Researcher: The binder covers a largely helical surface of a DinB family protein from Bacteroidota, along with neighboring loops.

The target sequence is: MNIEAIAAAYELQTSWFVHALENISEEESITSFAENFNPIKWIAGHLTDARMTVVSLLTDTPVHSTYKKQFGKGSSNLMDASFPTLEQIKTDWRSISEELKIGLTDLTNEKLQAKPPFQTSIPDETFLGLITYFVIHESFHIGQLSISRKLIQKPTMAMGRLIAV

The starting minibinder, 65 residues long, is: MSRSDLSEEELEKLRKVMKKDMFDGNQEEIDMVENDPELMENFMKLMENALAVMSRETVDAFLSR

This is the structural model for those sequences.
Amino acid sequence: MNIEAIAAAYELQTSWFVHALENISEEESITSFAENFNPIKWIAGHLTDARMTVVSLLTDTPVHSTYKKQFGKGSSNLMDASFPTLEQIKTDWRSISEELKIGLTDLTNEKLQAKPPFQTSIPDETFLGLITYFVIHESFHIGQLSISRKLIQKPTMAMGRLIAV
Amino acid sequence: MSRSDLSEEELEKLRKVMKKDMFDGNQEEIDMVENDPELMENFMKLMENALAVMSRETVDAFLSR
Repeated sequence: MNIEAIAAAYELQTSWFVHALENISEEESITSFAENFNPIKWIAGHLTDARMTVVSLLTDTPVHSTYKKQFGKGSSNLMDASFPTLEQIKTDWRSISEELKIGLTDLTNEKLQAKPPFQTSIPDETFLGLITYFVIHESFHIGQLSISRKLIQKPTMAMGRLIAV
Repeated sequence: MSRSDLSEEELEKLRKVMKKDMFDGNQEEIDMVENDPELMENFMKLMENALAVMSRETVDAFLSR
């Protein structure tokens, strides 16, 4: 498996995140539908935090500590005024997505084959396997956004590429 | 990998396993996807994109669940 497939998968998921959040108001984004559902804002922040984590690993830079605390694995899903707005999360997503594209382009074969800082459920124990895990996990959370859109009676998310800006 | 690399039986099993994993076993979400053709189409595209980054070994790990 190669990095080109990873980059292509991320590009589609970049667009799908944007489509999943189309026409979602700030109030709708913090709504708790039931105890088994995360608010849309939490999922969006969690996906953005995950990309920030991948970029940090690709560039050997510190993680975004506030995003990690607010949206990282195991964080509270109770959204209050201290959290960024959904629009700010969308802005941060666009920014980190560009950094991710650059980080993937700069990635060397030596790093791809190296042992990652932690292991995942993916059998490939290389850095490539770690990134593969993050792509798969991201797709799962986008699926949760697709469900949440239906719960608030929005049109089903579009699955095409973003319209050129 | 792509859908064409899997038998129909493997594909059906993978759909069920990944759907359960995606929604953390939340039967309400799983039922919503299974009963809404538009949600099913979106799920299939998400699964196909994830499949594109999987090796056979990774697919086999999912199928063994």

How do they meet?

Modeller: Binder helices 1 and 2 cover target Phe37, Phe140 and Ile147. Helix 3 runs from target Lys150 past Trp16 to Ile6, and helix 4 reaches target Pro123. All structures and binding effects here, however believable, are computed rather than measured.

Researcher: What does p.Glu38Asn do in helix 3?

Modeller: Predicted affinity is essentially unchanged, so the starting sequence remains the working design. Asparagine still touches target Thr156 but loses glutamate's hydrogen bond to it and the salt bridge to target Lys150, suggesting that those bonds are dispensable.

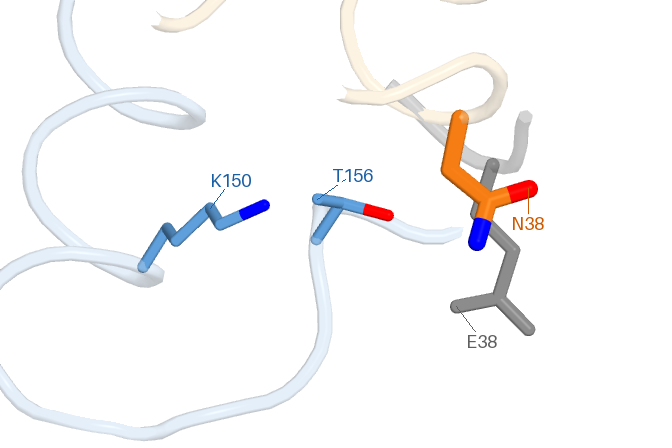
The p.Glu38Asn change beside target Lys150 and Thr156, with the old side chain gray, the new one orange and target residues blue. These views use one predicted model apiece and draw its polar contacts as dashes; the discussion ignores those that don't recur across predictions.

Researcher: And p.Glu57Asp, in helix 4?

Modeller: It scores level with the working design and is not kept. The shorter acid loses its contact with target Pro123, which apparently contributes little.

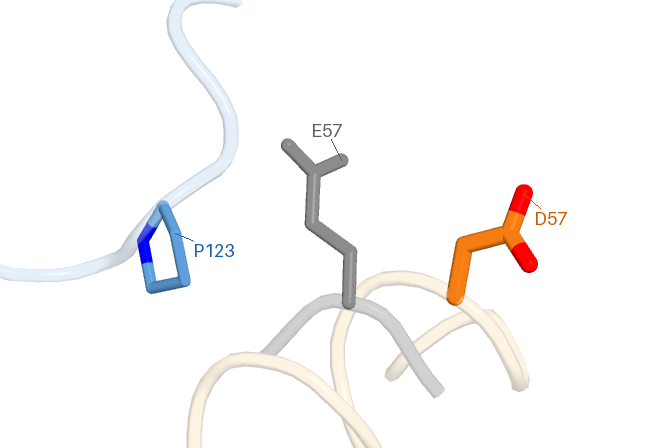
The p.Glu57Asp change with target Pro123.

Researcher: What about the same shortening in helix 2, p.Glu28Asp?

Modeller: The calculation has no real preference, so glutamate stays. Aspartate still rests against target Phe37 and adds a hydrogen bond to target Asn36, which may merely replace a bond to water.

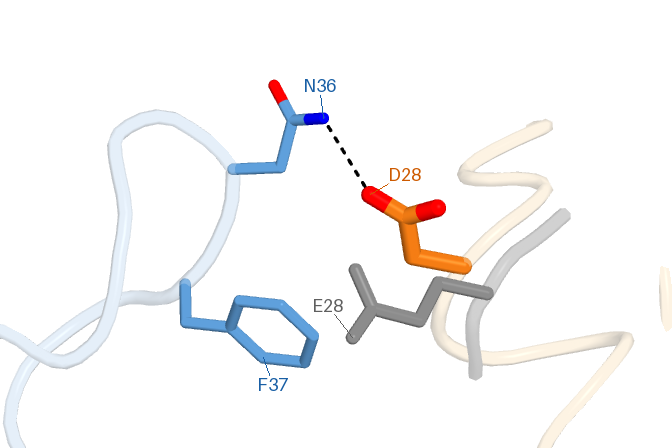
The p.Glu28Asp change with target Asn36 and Phe37.

Researcher: How does p.Ala52Ser fare in helix 3?

Modeller: It is a predicted gain and becomes the working design. Alanine only grazes target Ala5, and serine only grazes target Ala5 and Ala9, so local contacts do not explain it. Farther away, contacts around target Phe140 rearrange, and binder Glu29 gains a hydrogen bond to target Gln144.

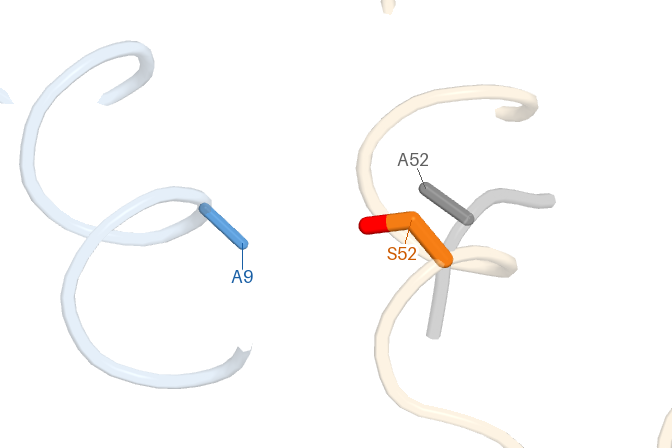
The p.Ala52Ser change with target Ala9.

Researcher: Suppose p.Glu28Asp is combined with p.Glu48Met and p.Val53Asn, both in helix 3?

Modeller: That variant is predicted to bind more weakly and is dropped. Binder Val53 lies against target Ile6 and Thr132, whereas asparagine meets target Ala5 instead. Putting a polar amide in this partly nonpolar spot is a plausible cause, since position 48 makes no lasting contact either way and p.Glu28Asp was neutral earlier. The valine change is not isolated, though.

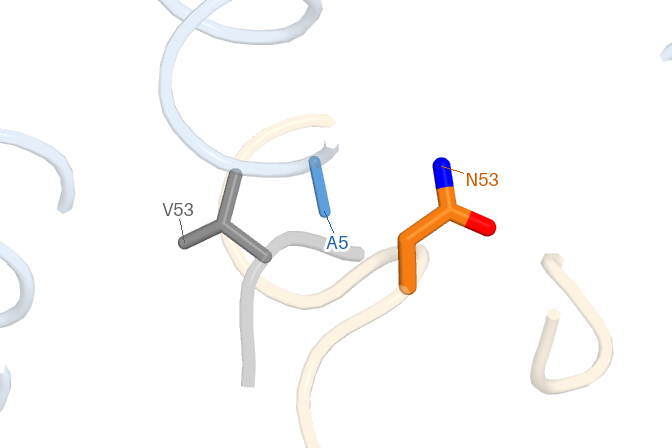
The p.Val53Asn change with target Ala5, the old binder laid onto the new pose.

Researcher: What happens with p.Ala50Met, also in helix 3?

Modeller: Predicted affinity increases, and the change is carried forward. Alanine contacts target Val135 and Ile136, while methionine extends across target Ile136, Ser139 and Phe140. Its long, flexible side chain probably buries more of this hydrophobic patch. Binder Met18 and Asp21 also regain contact with target Phe140.

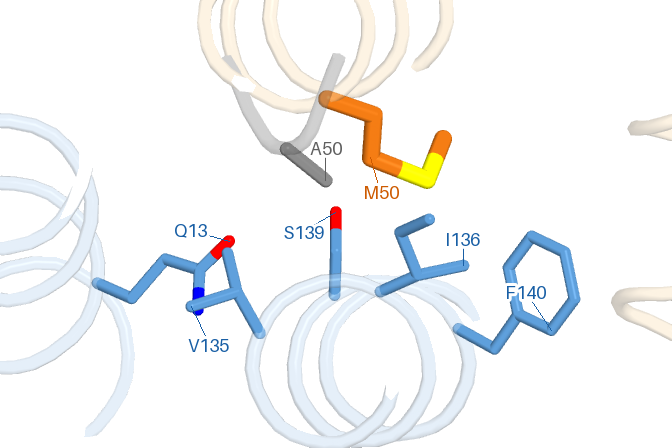
The p.Ala50Met change with target Val135, Ile136, Ser139 and Phe140.

Researcher: And p.Met54Leu, in the loop after that helix?

Modeller: It scores far below the working design, so methionine stays. Both side chains touch target Ile136, leaving the size of the loss poorly explained. Branched leucine may fit differently and shift the binder: its Met18 leaves target Phe140, and its Asn42 trades a hydrogen bond to the backbone of target Met157 for one to target Ser146.

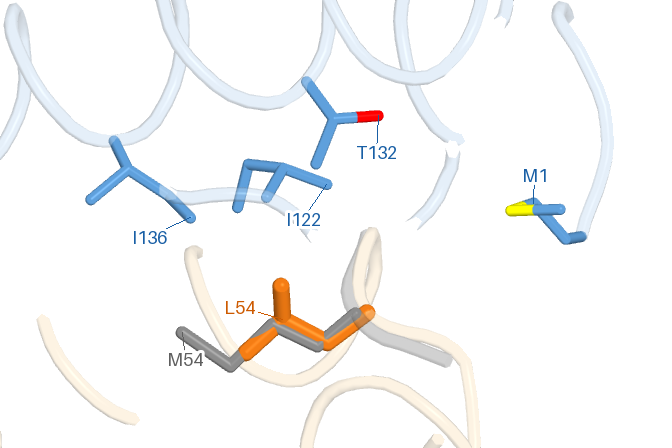
The p.Met54Leu change with target Ile122, Thr132 and Ile136.

Researcher: What about p.Asp21Glu, p.Glu29Phe and p.Asn49Val, in helices 1, 2 and 3 respectively?

Modeller: The combination is favored by the calculation, and all three join the working design. Binder Glu21 keeps the contact with target Phe140. Phenylalanine at 29 retains target Phe37 and Ile147 and adds Leu151, a nonpolar cluster that should suit a ring better than an acid. Valine at 49 gives up contact with target Leu12 and hydrogen bonds to target Gln13 and the Ala9 backbone, but nestles against Ala9, Gln13 and Trp16. Extra hydrophobic burial could explain the result, though no single change can take the credit.

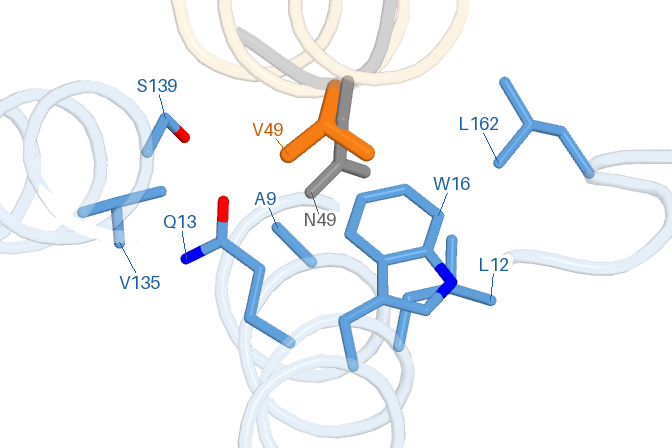
The p.Asn49Val change with target Ala9, Leu12, Gln13 and Trp16.

Researcher: Does p.Leu39Ile, early in helix 3, make a difference?

Modeller: Predicted binding holds steady, and leucine is retained. Leucine sits against target Ser146 and Lys150, which isoleucine only brushes. Binder Glu38 also loses its salt bridge, again without evident cost.

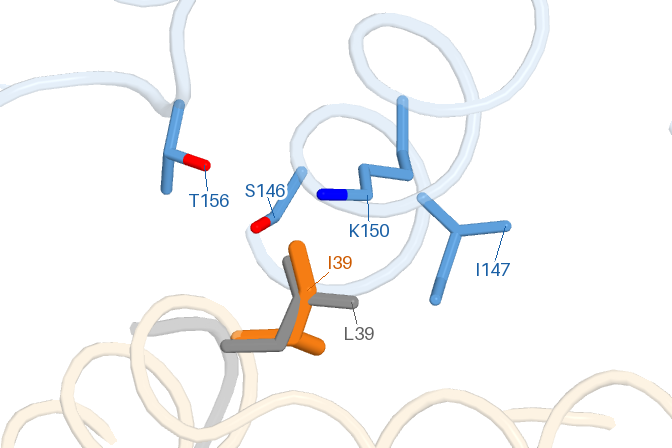
The p.Leu39Ile change with target Ser146, Ile147, Lys150 and Thr156.

Researcher: What of a charge reversal in that helix, p.Lys45Asp?

Modeller: It is neither a predicted gain nor a loss, and is set aside. Aspartate keeps contact with target Trp16 and Met159 but loses target Leu162 and lysine's hydrogen bond to the backbone of target Gly160. Lysine's reach seems unnecessary.

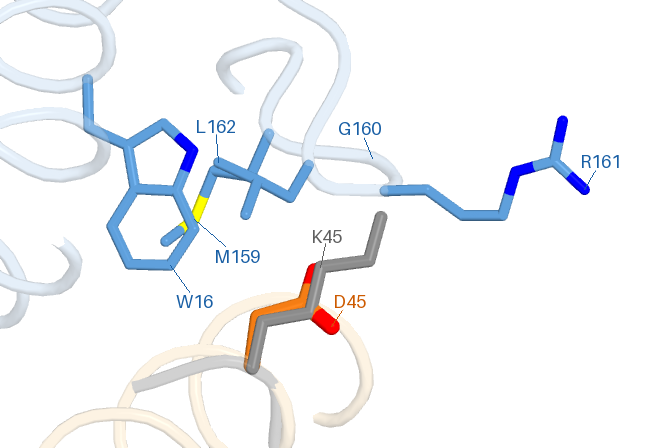
The p.Lys45Asp change with target Trp16, Met159, Gly160 and Leu162.

Researcher: How do p.Met22Leu, p.Glu38Ser and p.Phe62Val fare together?

Modeller: They bring a large predicted loss and are discarded. In helix 1, leucine keeps methionine's contacts with target Phe140, Gly143 and Gln144. Serine keeps the hydrogen bond to target Thr156 but lacks the Lys150 salt bridge, and in helix 4 valine loses phenylalanine's contact with target Ile122. Since that bridge looked dispensable earlier, suspicion falls on positions 22 and 62, without separating them.

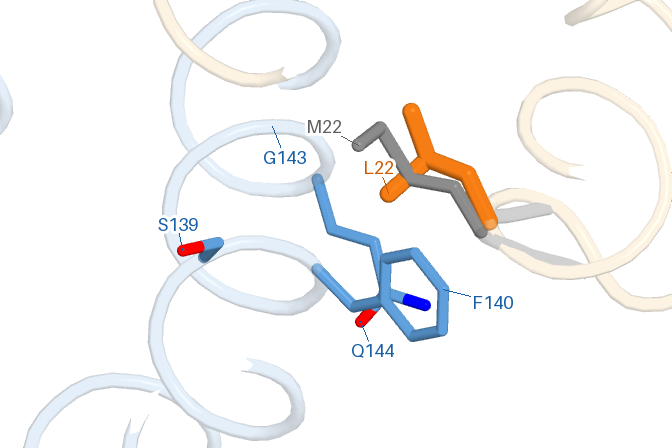
The p.Met22Leu change with target Phe140, Gly143 and Gln144.

Researcher: And p.Asp36Phe, in the loop between helices 2 and 3?

Modeller: The calculation strongly disfavors it, so aspartate stays. Binder Asp36 forms a salt bridge with target Lys150, which an uncharged ring cannot replace. That may be the cause, but the variant cannot be placed reliably on the target, so its contacts are unknown.

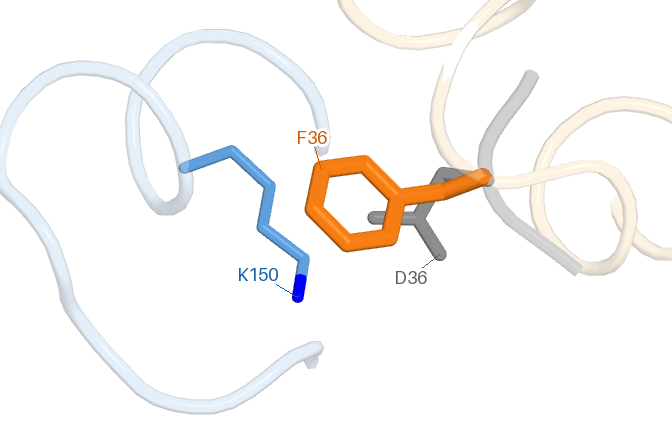
The p.Asp36Phe change with target Lys150, the variant laid onto the earlier design's pose.

Researcher: What comes of p.Phe23Met with p.Glu48Tyr and p.Phe62Leu?

Modeller: Predicted affinity decreases, and the working design stands. Binder Phe23, in helix 1, spans target Gly143, Gln144 and Ile147, while methionine holds only Ile147. Tyrosine touches target Leu162 as glutamate does, and leucine at 62 loses target Ile122. Removing either phenylalanine could leave surface uncovered, but the effects cannot be told apart.

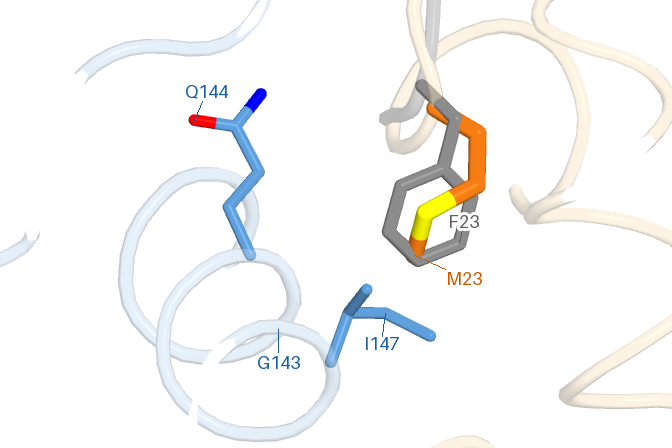
The p.Phe23Met change with target Gly143, Gln144 and Ile147.

Researcher: How does p.Lys45Glu compare?

Modeller: It scores about the same as the working design, which keeps lysine. Like aspartate, glutamate preserves contact with target Trp16 and Met159 while losing Gly160 and Leu162, so charge appears to matter little here.

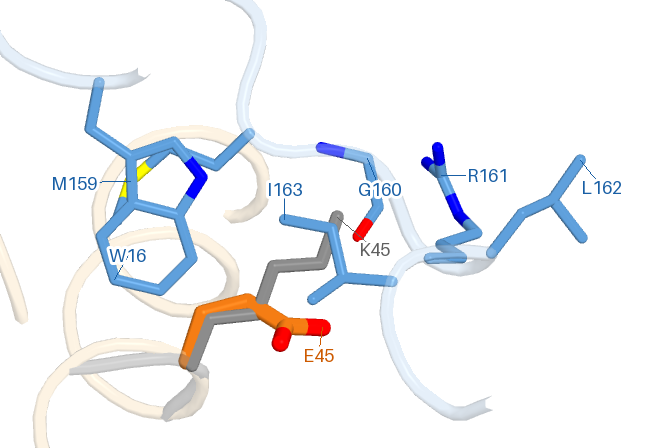
The p.Lys45Glu change with target Trp16, Met159, Gly160 and Leu162.

Researcher: What does p.Met18Asn do in helix 1?

Modeller: This variant is predicted to bind far more weakly and is rejected. Methionine leans on target Phe140, whereas the shorter, polar asparagine finds no stable partner. Binder Leu39 and Phe62 also lose contacts, so the methionine may help seat the whole binder.

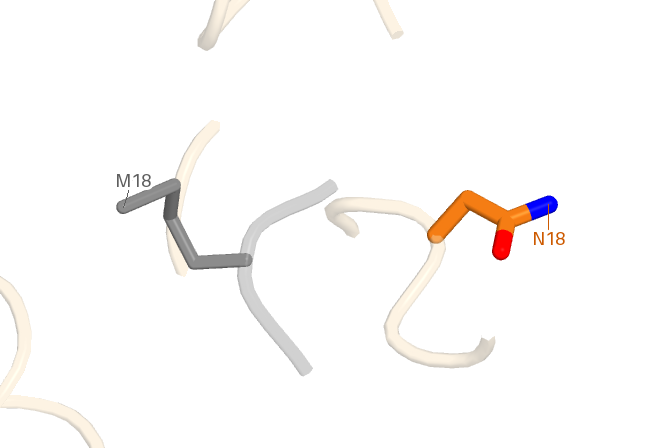
The p.Met18Asn change, the old binder laid onto the new pose, with no target residue near enough to draw.

Researcher: And p.Glu21Phe with p.Met22Val and p.Thr58Ile?

Modeller: Predicted affinity decreases sharply, and none is kept. Phenylalanine adds target Ile136 to the Phe140 contact, and isoleucine in helix 4 adds target Pro123 to Ile122. However, valine only skims target Phe140, Gly143 and Gln144, the backbone hydrogen bond to Gln144 disappears, and binder Met18 leaves Phe140. Short, branched valine may fill methionine's space poorly, although the other changes could contribute.

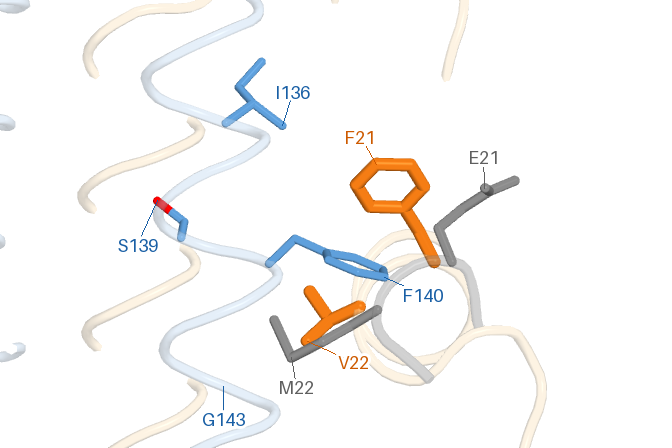
The p.Met22Val and p.Glu21Phe changes with target Ile136, Ser139, Phe140 and Gly143.

Researcher: Which design is best overall?

Modeller: The one carrying p.Asp21Glu, p.Glu29Phe, p.Asn49Val, p.Ala50Met and p.Ala52Ser. It scores far above the start, and its interface is predicted with confidence.

Its sequence is: MSRSDLSEEELEKLRKVMKKEMFDGNQEFIDMVENDPELMENFMKLMEVMLSVMSRETVDAFLSR

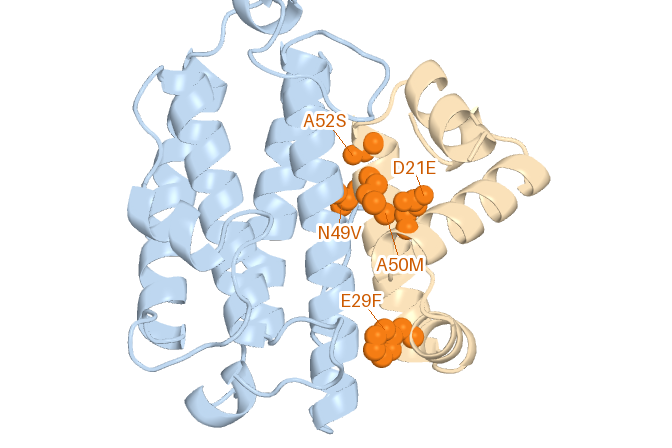
The final complex, with the target pale blue, the binder pale orange and side chains that differ from the start as orange spheres.

Researcher: So what does this target want from a binder?

Modeller: The predictions favor well-fitted hydrophobic cover over target Ile136 and Phe140, supplied by methionines at binder positions 18, 50 and 54. Shape seems to count, since even leucine is disfavored at 54. They also favor binder Asp36 opposite target Lys150 and, for unclear reasons, serine at 52.

Combined changes give less certain support to binder Met22, phenylalanines at 23 and 29 around target Ile147, phenylalanine at 62 against target Ile122, and valines at 49 and 53. Binder positions 28, 38, 39, 45 and 57 tolerate the single changes tried.

The predictions argue against making the hydrophobic anchors polar, exchanging their methionines for branched side chains, or replacing the acid at 36 with a ring. An extra hydrogen bond alone does not ensure a predicted gain.